# A two-helix minibinder against a Corynebacterium chemotaxis protein

The starting design was a 63-residue minibinder, two helices joined by a loop, lying along a largely helical chemotaxis protein from Corynebacterium (possibly just one domain of it). All structures and changes in binding described here came from a computer model judging predicted interfaces, not from measurements.

Target sequence: MRPFTIDTDYARHLARDLHAQSQGENPPHPVLPEDSTFTAFNEAVHAALDNVGARMSVLRNDMGQVAHSGFRMSREAEDTDAALGQHLGAAM

Starting binder: DDVEKIKKRGREFLDELEKGENILKKMSKAPSLPEEIKKQAERLRKRAEKEIEKAKKEIEALP

The two are predicted to dock like this:
Amino acid sequence: MRPFTIDTDYARHLARDLHAQSQGENPPHPVLPEDSTFTAFNEAVHAALDNVGARMSVLRNDMGQVAHSGFRMSREAEDTDAALGQHLGAAM
Amino acid sequence: DDVEKIKKRGREFLDELEKGENILKKMSKAPSLPEEIKKQAERLRKRAEKEIEKAKKEIEALP
């Protein structure tokens, strides 16, 4: 097994980016400009945006779980590859 | 004007999710990731693709 492969670094980078996306503030409902001028129209828009927002919140949470799994696997690969280096450091 | 603000917010919201979907696509193809994680990424990517497409239609259907 190669200690530091571009593919391993690439996977860790992707997991970090996905984690950042899952942590993004997305105002699915209360921040949208629902205070437009017409009540019945606003109610229909709010219902649609609320439904979209709920589904997107689930997606963001699931993206965070995939990102977390990717981090965990990347950490395990680093620990294996750095066994000699960790042995050296830990002996100090 | 109000409608354009709503559509703009929606497009920004979906643009963020598209970034996540693209990352999932790359993760599903990354050889160094375990097969289980690649499968999870691909399942979520497919779901995100459908949800984003549906959301785009819902937002653009606003008057």

The binder's first helix ran from target Phe41, past Met56, to a hydrophobic patch formed by Leu14, Leu18 and Val66. Its loop reached target Asp7, Ala11 and Met73. The second helix ran back alongside, pairing binder Arg47 with target Asp62, and binder Glu51 and Glu58 with target Arg55.

## The connecting loop and the surface around target Gln21

In trial 1, given p.Ile37Val, predicted binding stayed about level. Binder Ile37 had rested against target Met73. The shorter valine met target Ser69 instead, and binder Gln40 gained a hydrogen bond to that serine, which may have made it an even trade. The starting design remained the best so far.

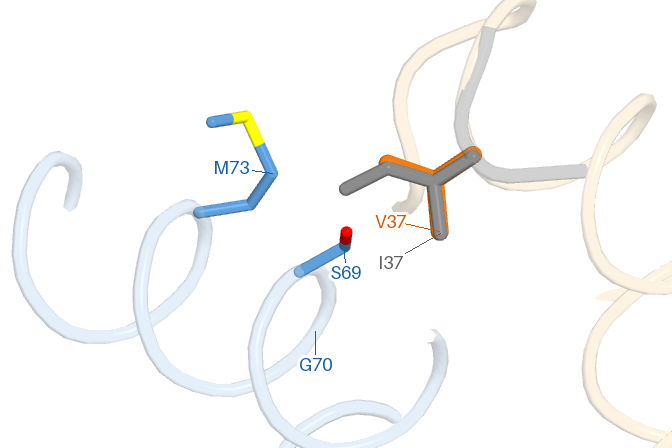
The p.Ile37Val site beside target Ser69, Gly70 and Met73, with the old side chain in gray, the new one in orange and target residues in blue. Each close-up shows one of several predicted models, with close polar atoms joined by dashes; a bond that most other predictions lack is treated as absent in the text.

Trial 2 modified the loop through p.Ser32Gln, and computed affinity held steady. Glutamine stayed against target Asp7 but lacked the serine's hydrogen bond to its backbone. That bond seemed dispensable, although a new contact between binder Ala55 and target Met56 could have compensated. The mutation was not kept.

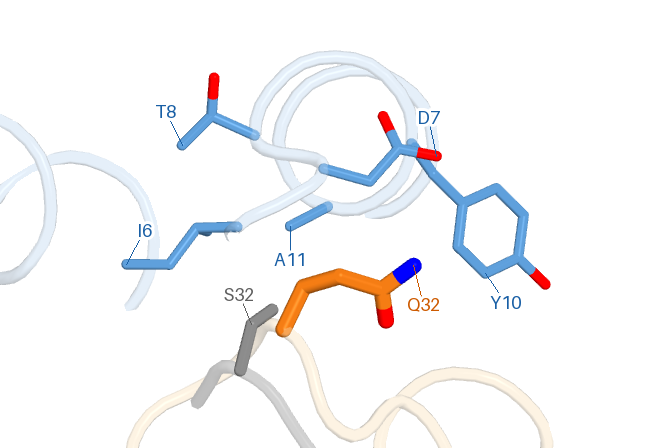
The p.Ser32Gln site with target Asp7, Thr8, Tyr10 and Ala11.

Trial 3 combined p.Lys19Arg, p.Glu21Asp, p.Ile23Thr and p.Ala41Val, and predicted affinity was diminished versus the best design so far. Binder Thr23 kept the isoleucine's contacts with target Leu14 and Leu18, left Asp17 and hydrogen-bonded to Gln21, which binder Arg19 also leaned on. Binder positions 21 and 41 stayed marginal. Meanwhile, binder Leu24 lost target Val66 and binder Leu62 lost target Val45. Those hydrophobic losses may have outweighed the polar gain, and the set was dropped.

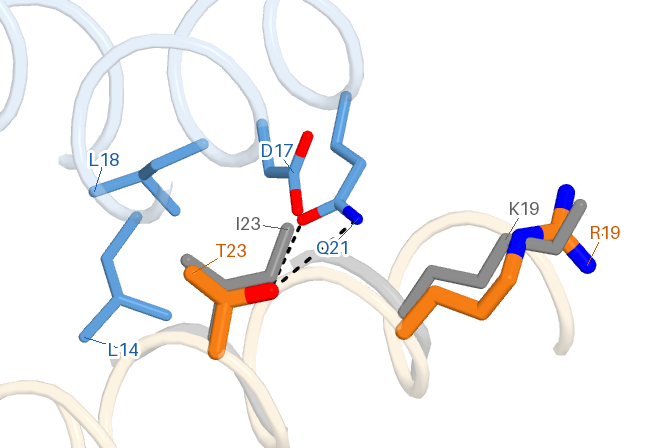
The p.Ile23Thr and p.Lys19Arg sites with target Leu14, Asp17, Leu18 and Gln21.

I'd call trial 4, with p.Lys26Met, p.Ile37Met, p.Arg47Lys and p.Ala55Tyr, neutral for modelled binding. Binder Met26 still met target Leu14, and binder Lys47 preserved the salt bridge to target Asp62. Binder Met37 moved from target Met73 to Gly70, while binder Tyr55 reached target Met56 as well as Val52. Against that, binder Leu24 lost target Val66. With no net gain, nothing was carried forward.

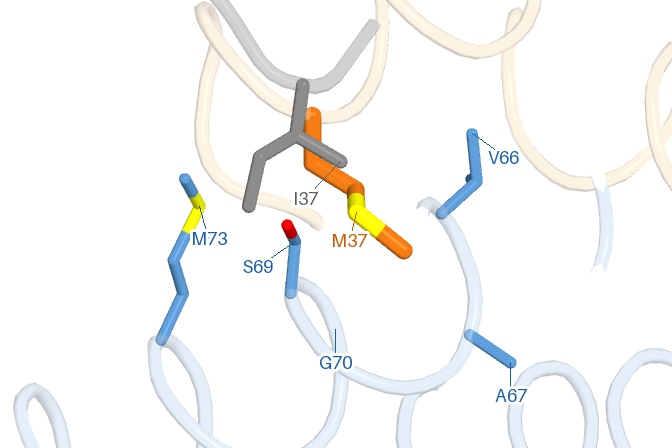
The p.Ile37Met site with target Val66, Ser69, Gly70 and Met73.

With p.Lys26Arg in trial 5, expected binding stayed level. Both side chains lay against target Leu14, as methionine had, suggesting that a long nonpolar stretch mattered more here than the tip. A new hydrogen bond from the backbone of binder Glu16 to target Gln21 brought no clear benefit, and lysine stayed.

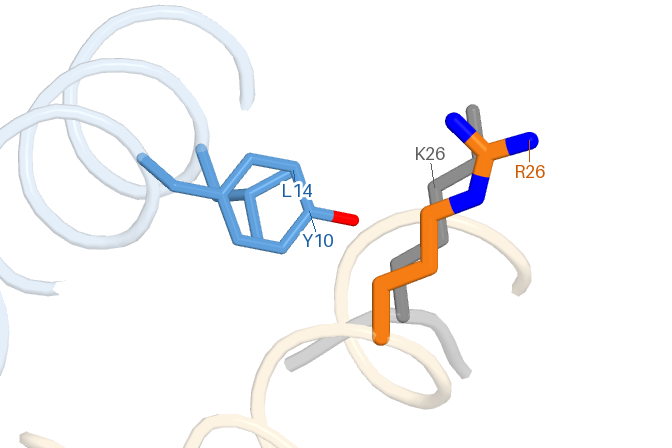
The p.Lys26Arg site next to target Tyr10 and Leu14.

Trial 6 introduced p.Gly20Ala, and predicted affinity held steady. Glycine had only skimmed target Leu18, Gln21 and Met63, whereas the added methyl group settled against the latter two. There was apparently room for it but little reward, so the starting design still stood.

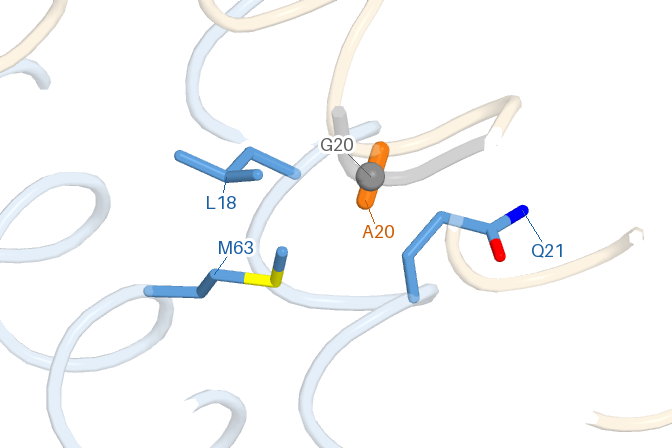
The p.Gly20Ala site facing target Leu18, Gln21 and Met63.

## Helix 1 opposite target Met56, and the loop at Met73

Trial 7 brought p.Gly10Tyr, p.Glu16Ile, p.Ile23Thr and p.Ala55Ser, and computed affinity improved greatly over the best design so far. Binder Gly10 had made no lasting contact, but tyrosine spanned target Pro27, Leu49, Val52 and Met56, a nonpolar surface well suited to an aromatic ring. Binder Ile16 lay against target Gln21, which the glutamate had hardly reached, and binder Thr23 and the Gly20 backbone hydrogen-bonded to that glutamine. Binder Ser55 added a hydrogen bond to target Arg55.

The tyrosine looked the likeliest contributor, but this trial could not divide the credit. Notably, p.Ile23Thr had also been in the unsuccessful third trial. All four mutations were carried forward.

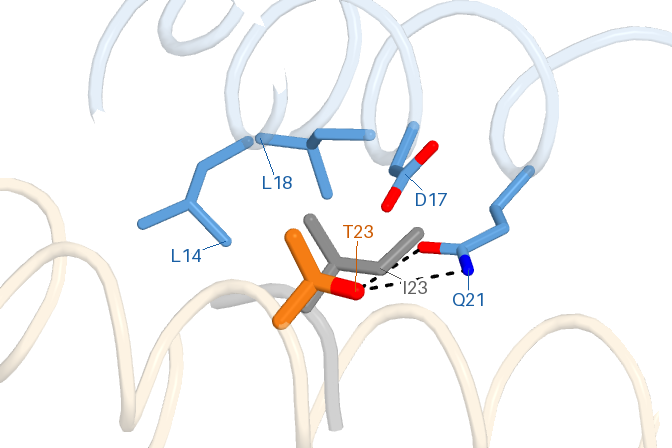
The p.Ile23Thr site with target Leu14, Asp17, Leu18 and Gln21.

I'd call p.Leu17Ser, trial 8, a loser for predicted binding. Binder Leu17 had bridged target Met56 and Met63, and the small, polar serine only grazed them. Binder Tyr10 also lost target Met56. New contacts with target Leu59 and Arg60 did not make up the difference, so the methionines probably needed a hydrophobic partner. Leucine was retained.

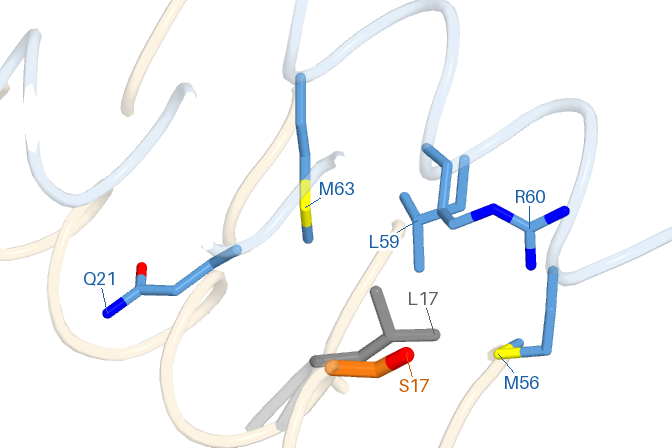
The p.Leu17Ser site among target Met56, Leu59, Arg60 and Met63.

Given p.Pro34Thr in trial 9, modelled binding stayed about the same. Threonine took over the proline's contact with target Met73, and binder Leu33 joined it there. The loop did not appear to depend on proline's rigidity, but the change was not adopted.

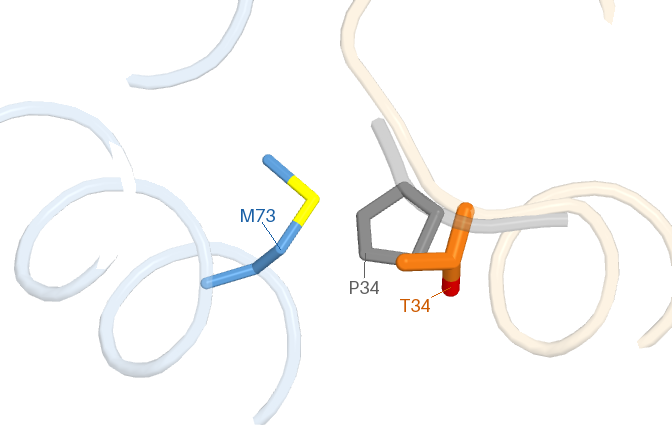
The p.Pro34Thr site beside target Met73.

Trial 10 altered the binder through p.Asp1Val, p.Tyr10Leu, p.Met27Leu and p.Ala48Trp, and predicted affinity fell sharply. The variant could not be placed reliably on the target, so its contacts were unknown. Binder Asp1 had been outside the interface, but the other changes removed the ring at position 10, branched the side chain facing target Leu14, Leu18 and Val66, and put great bulk where an alanine had met target Leu59. Any of these could have hurt, and all were discarded.

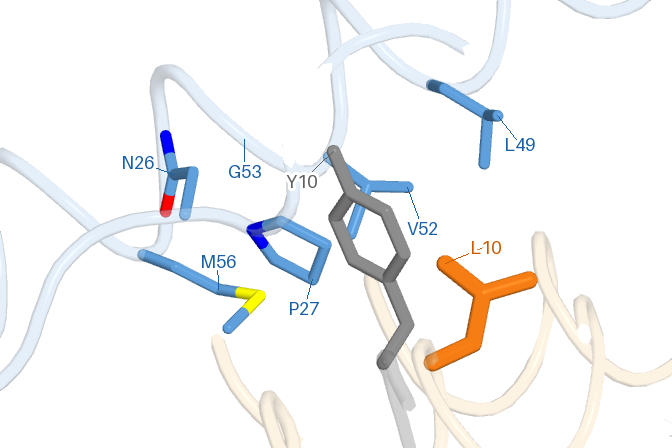
The p.Tyr10Leu variant laid onto the earlier design's pose, with target Pro27, Leu49, Val52 and Met56.

Trial 11 made p.Phe13Pro, and computed affinity improved over the best design so far. Phenylalanine had touched target Glu25, Asn26, Pro27 and Met56, while proline kept only Pro27 and Met56. Binder Leu62 also lost target Leu49. The contacts did not explain the gain, and proline usually strains a helix, so I would not generalize from it. The mutation was carried forward.

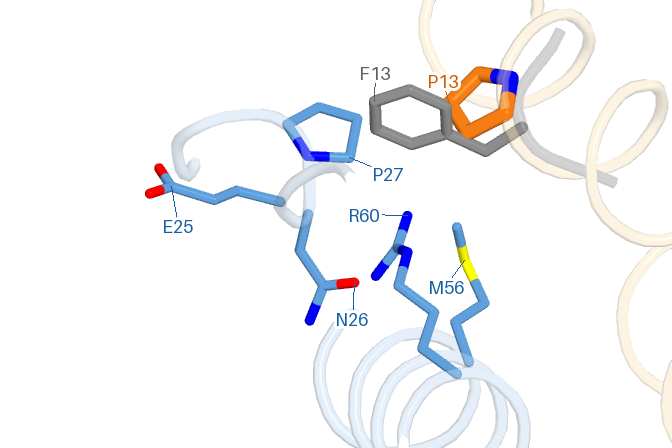
The p.Phe13Pro site with target Glu25, Asn26, Pro27 and Met56.

## Along both helices and back to the loop

I'd call trial 12, with p.Gly20Tyr, p.Ala30Trp, p.Arg47His and p.Pro63Phe, a heavy loser for predicted binding. Binder Tyr20 traded the backbone hydrogen bond to target Gln21 for a hydrogen bond to Arg60, also touching Leu59 and Met63. Binder Trp30 spread over target Asp7, Tyr10, Ala11 and Leu14. However, binder His47 lacked the salt bridge to target Asp62, binder Phe63 scarcely reached target Phe41, and the whole binder shifted. The bulky rings may have won local contacts at the expense of overall fit. The set was rejected.

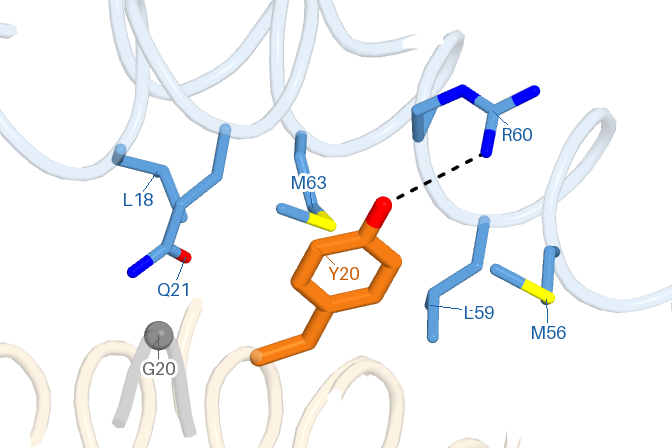
The p.Gly20Tyr site with target Gln21, Leu59, Arg60 and Met63.

With p.Tyr10Gly in trial 13, expected binding dropped. Glycine left target Leu49, Val52 and Met56 without this partner and only brushed Pro27. Because this reversal was made alone, it showed that the tyrosine contributed in the model, at least alongside binder Pro13, probably by covering that hydrophobic surface. Tyrosine stayed.

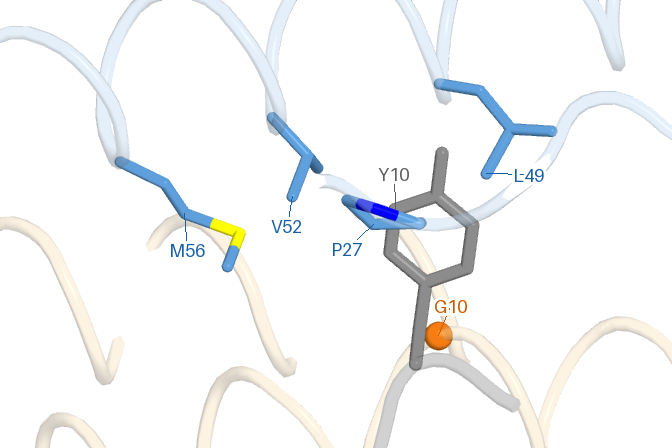
The p.Tyr10Gly site facing target Pro27, Leu49, Val52 and Met56.

Trial 14 shortened a loop side chain through p.Leu33Val, and predicted affinity held steady. Valine still reached target Ala11, although binder Met27 lost target Leu18. A smaller hydrophobic residue seemed sufficient here, but offered no reason to switch.

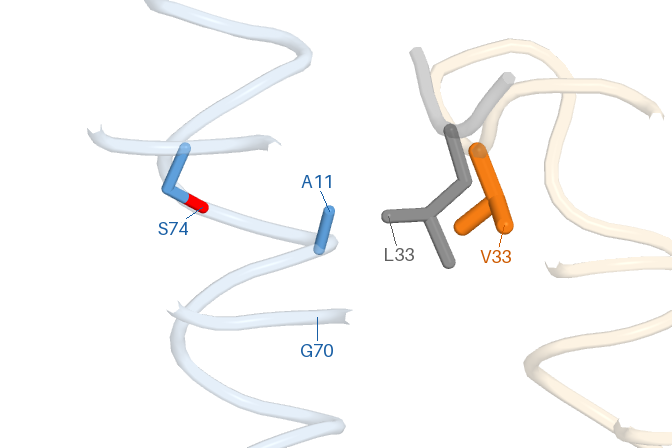
The p.Leu33Val site near target Ala11, Gly70 and Ser74.

Trial 15 combined p.Arg9His, p.Leu17Lys, p.Leu44Phe and p.Ser55Asp, and modelled affinity was greatly diminished versus the best design so far. Binder His9 moved from target Pro27 to Pro28 and Pro30. Binder Lys17 kept target Met56 and hydrogen-bonded to the Val52 backbone, but lost Met63, as did binder Phe44. Binder Asp55 formed a salt bridge with target Arg55. Putting a charge beside the methionines while uncovering Met63 was a plausible cost, though no mutation was isolated. None was kept.

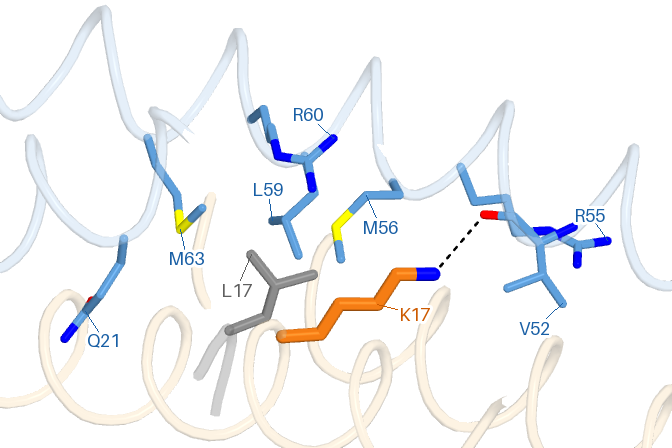
The p.Leu17Lys site with target Val52, Met56, Leu59 and Met63.

I'd call trial 16, with p.Val3Ala, p.Tyr10Phe, p.Met27Phe and p.Leu62Gln, a loser for computed binding. Binder Ala3 no longer reached target Phe41, and binder Gln62 largely let go of target Val45. Binder Phe10 missed target Met56. Binder Phe27 added target Ala15 and Gly70, but the neighbouring loop lost its hydrogen bond to target Asp7 and its contact with Ala11. Loosening both ends of the interface may have outweighed the ring's wider reach, and the set was dropped.

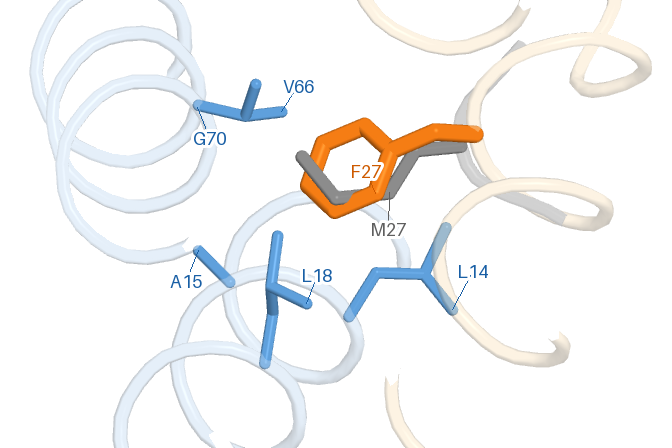
The p.Met27Phe site with target Leu14, Ala15, Leu18, Val66 and Gly70.

Given p.Ile6Tyr, p.Arg9Ile, p.Ile16Asn and p.Met27Leu in trial 17, predicted binding dropped. Binder Tyr6 exchanged target Leu49 for Val45, binder Ile9 stayed on target Pro27, and binder Val3 lost target Phe41. Binder Asn16 hardly met target Gln21, and binder Leu27 fell short of target Val66. Several small losses of nonpolar contact may have added up, so these too were left behind.

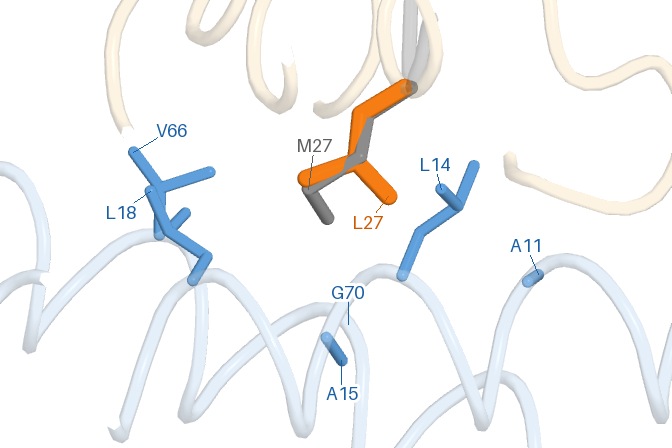
The p.Met27Leu site with target Leu14, Leu18 and Val66.

Trial 18 changed the binder through p.Pro13Met, p.Leu17Tyr, p.Pro31His and p.Gln40Tyr, and expected affinity fell. Binder Met13 added target Asn26, and binder Tyr17 kept both target methionines while hydrogen-bonding to Arg60. The backbone of binder His31 bonded to target Asp7, and binder Tyr40 held the glutamine's place on target Val66. These added contacts did not explain the decline. Giving up Pro13 may have contributed, and the set was not adopted.

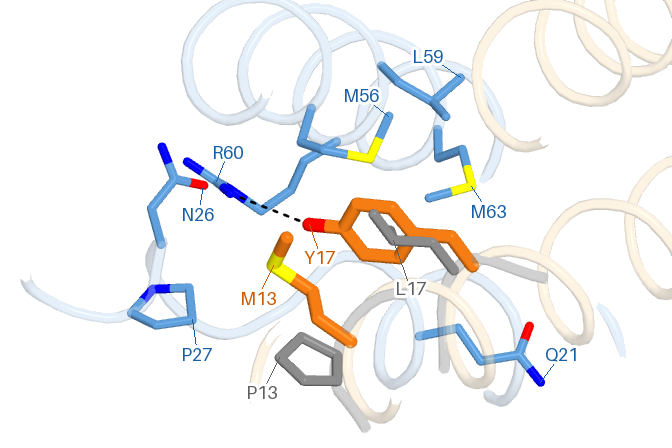
The p.Leu17Tyr and p.Pro13Met sites with target Asn26, Pro27, Met56, Arg60 and Met63.

## The whole interface

The best design overall came from trial 11 and carried p.Gly10Tyr, p.Phe13Pro, p.Glu16Ile, p.Ile23Thr and p.Ala55Ser. It was predicted to bind far better than the start, with a confidently modelled interface.

Final binder: DDVEKIKKRYREPLDILEKGENTLKKMSKAPSLPEEIKKQAERLRKRAEKEIEKSKKEIEALP

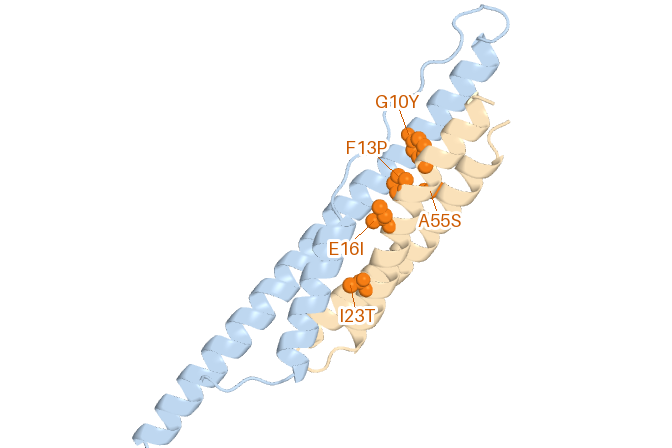
The whole final complex, with the target in pale blue, the binder in pale orange and side chains that differ from the start as orange spheres.

The predictions favored a binder that covered the hydrophobic surface around target Met56. Single mutations supported tyrosine over glycine at binder position 10, leucine over serine at 17 and, less explicably, proline over phenylalanine at 13.

The favored design also set binder Leu24, Met27 and Leu44 against the patch formed by target Leu14, Leu18, Met63 and Val66, with binder Val3, Ile6 and Leu62 on target Phe41, Leu49 and Val45, respectively. Binder Ile16, Gly20 and Thr23 surrounded target Gln21, a positive charge at binder position 47 met target Asp62, and binder Glu51 and Glu58 met target Arg55. These roles rested on contacts and grouped mutations, so they were less certain. Binder positions 26, 32, 33, 34 and 37 tolerated the replacements tried.

The predictions argued against stripping the hydrophobic side chains from binder positions 10 and 17 and, more tentatively, against charge at 17, replacing Met27, or large rings at 20 and 48. Extra hydrogen bonds and salt bridges did not rescue predicted binding in variants that disturbed the hydrophobic fit.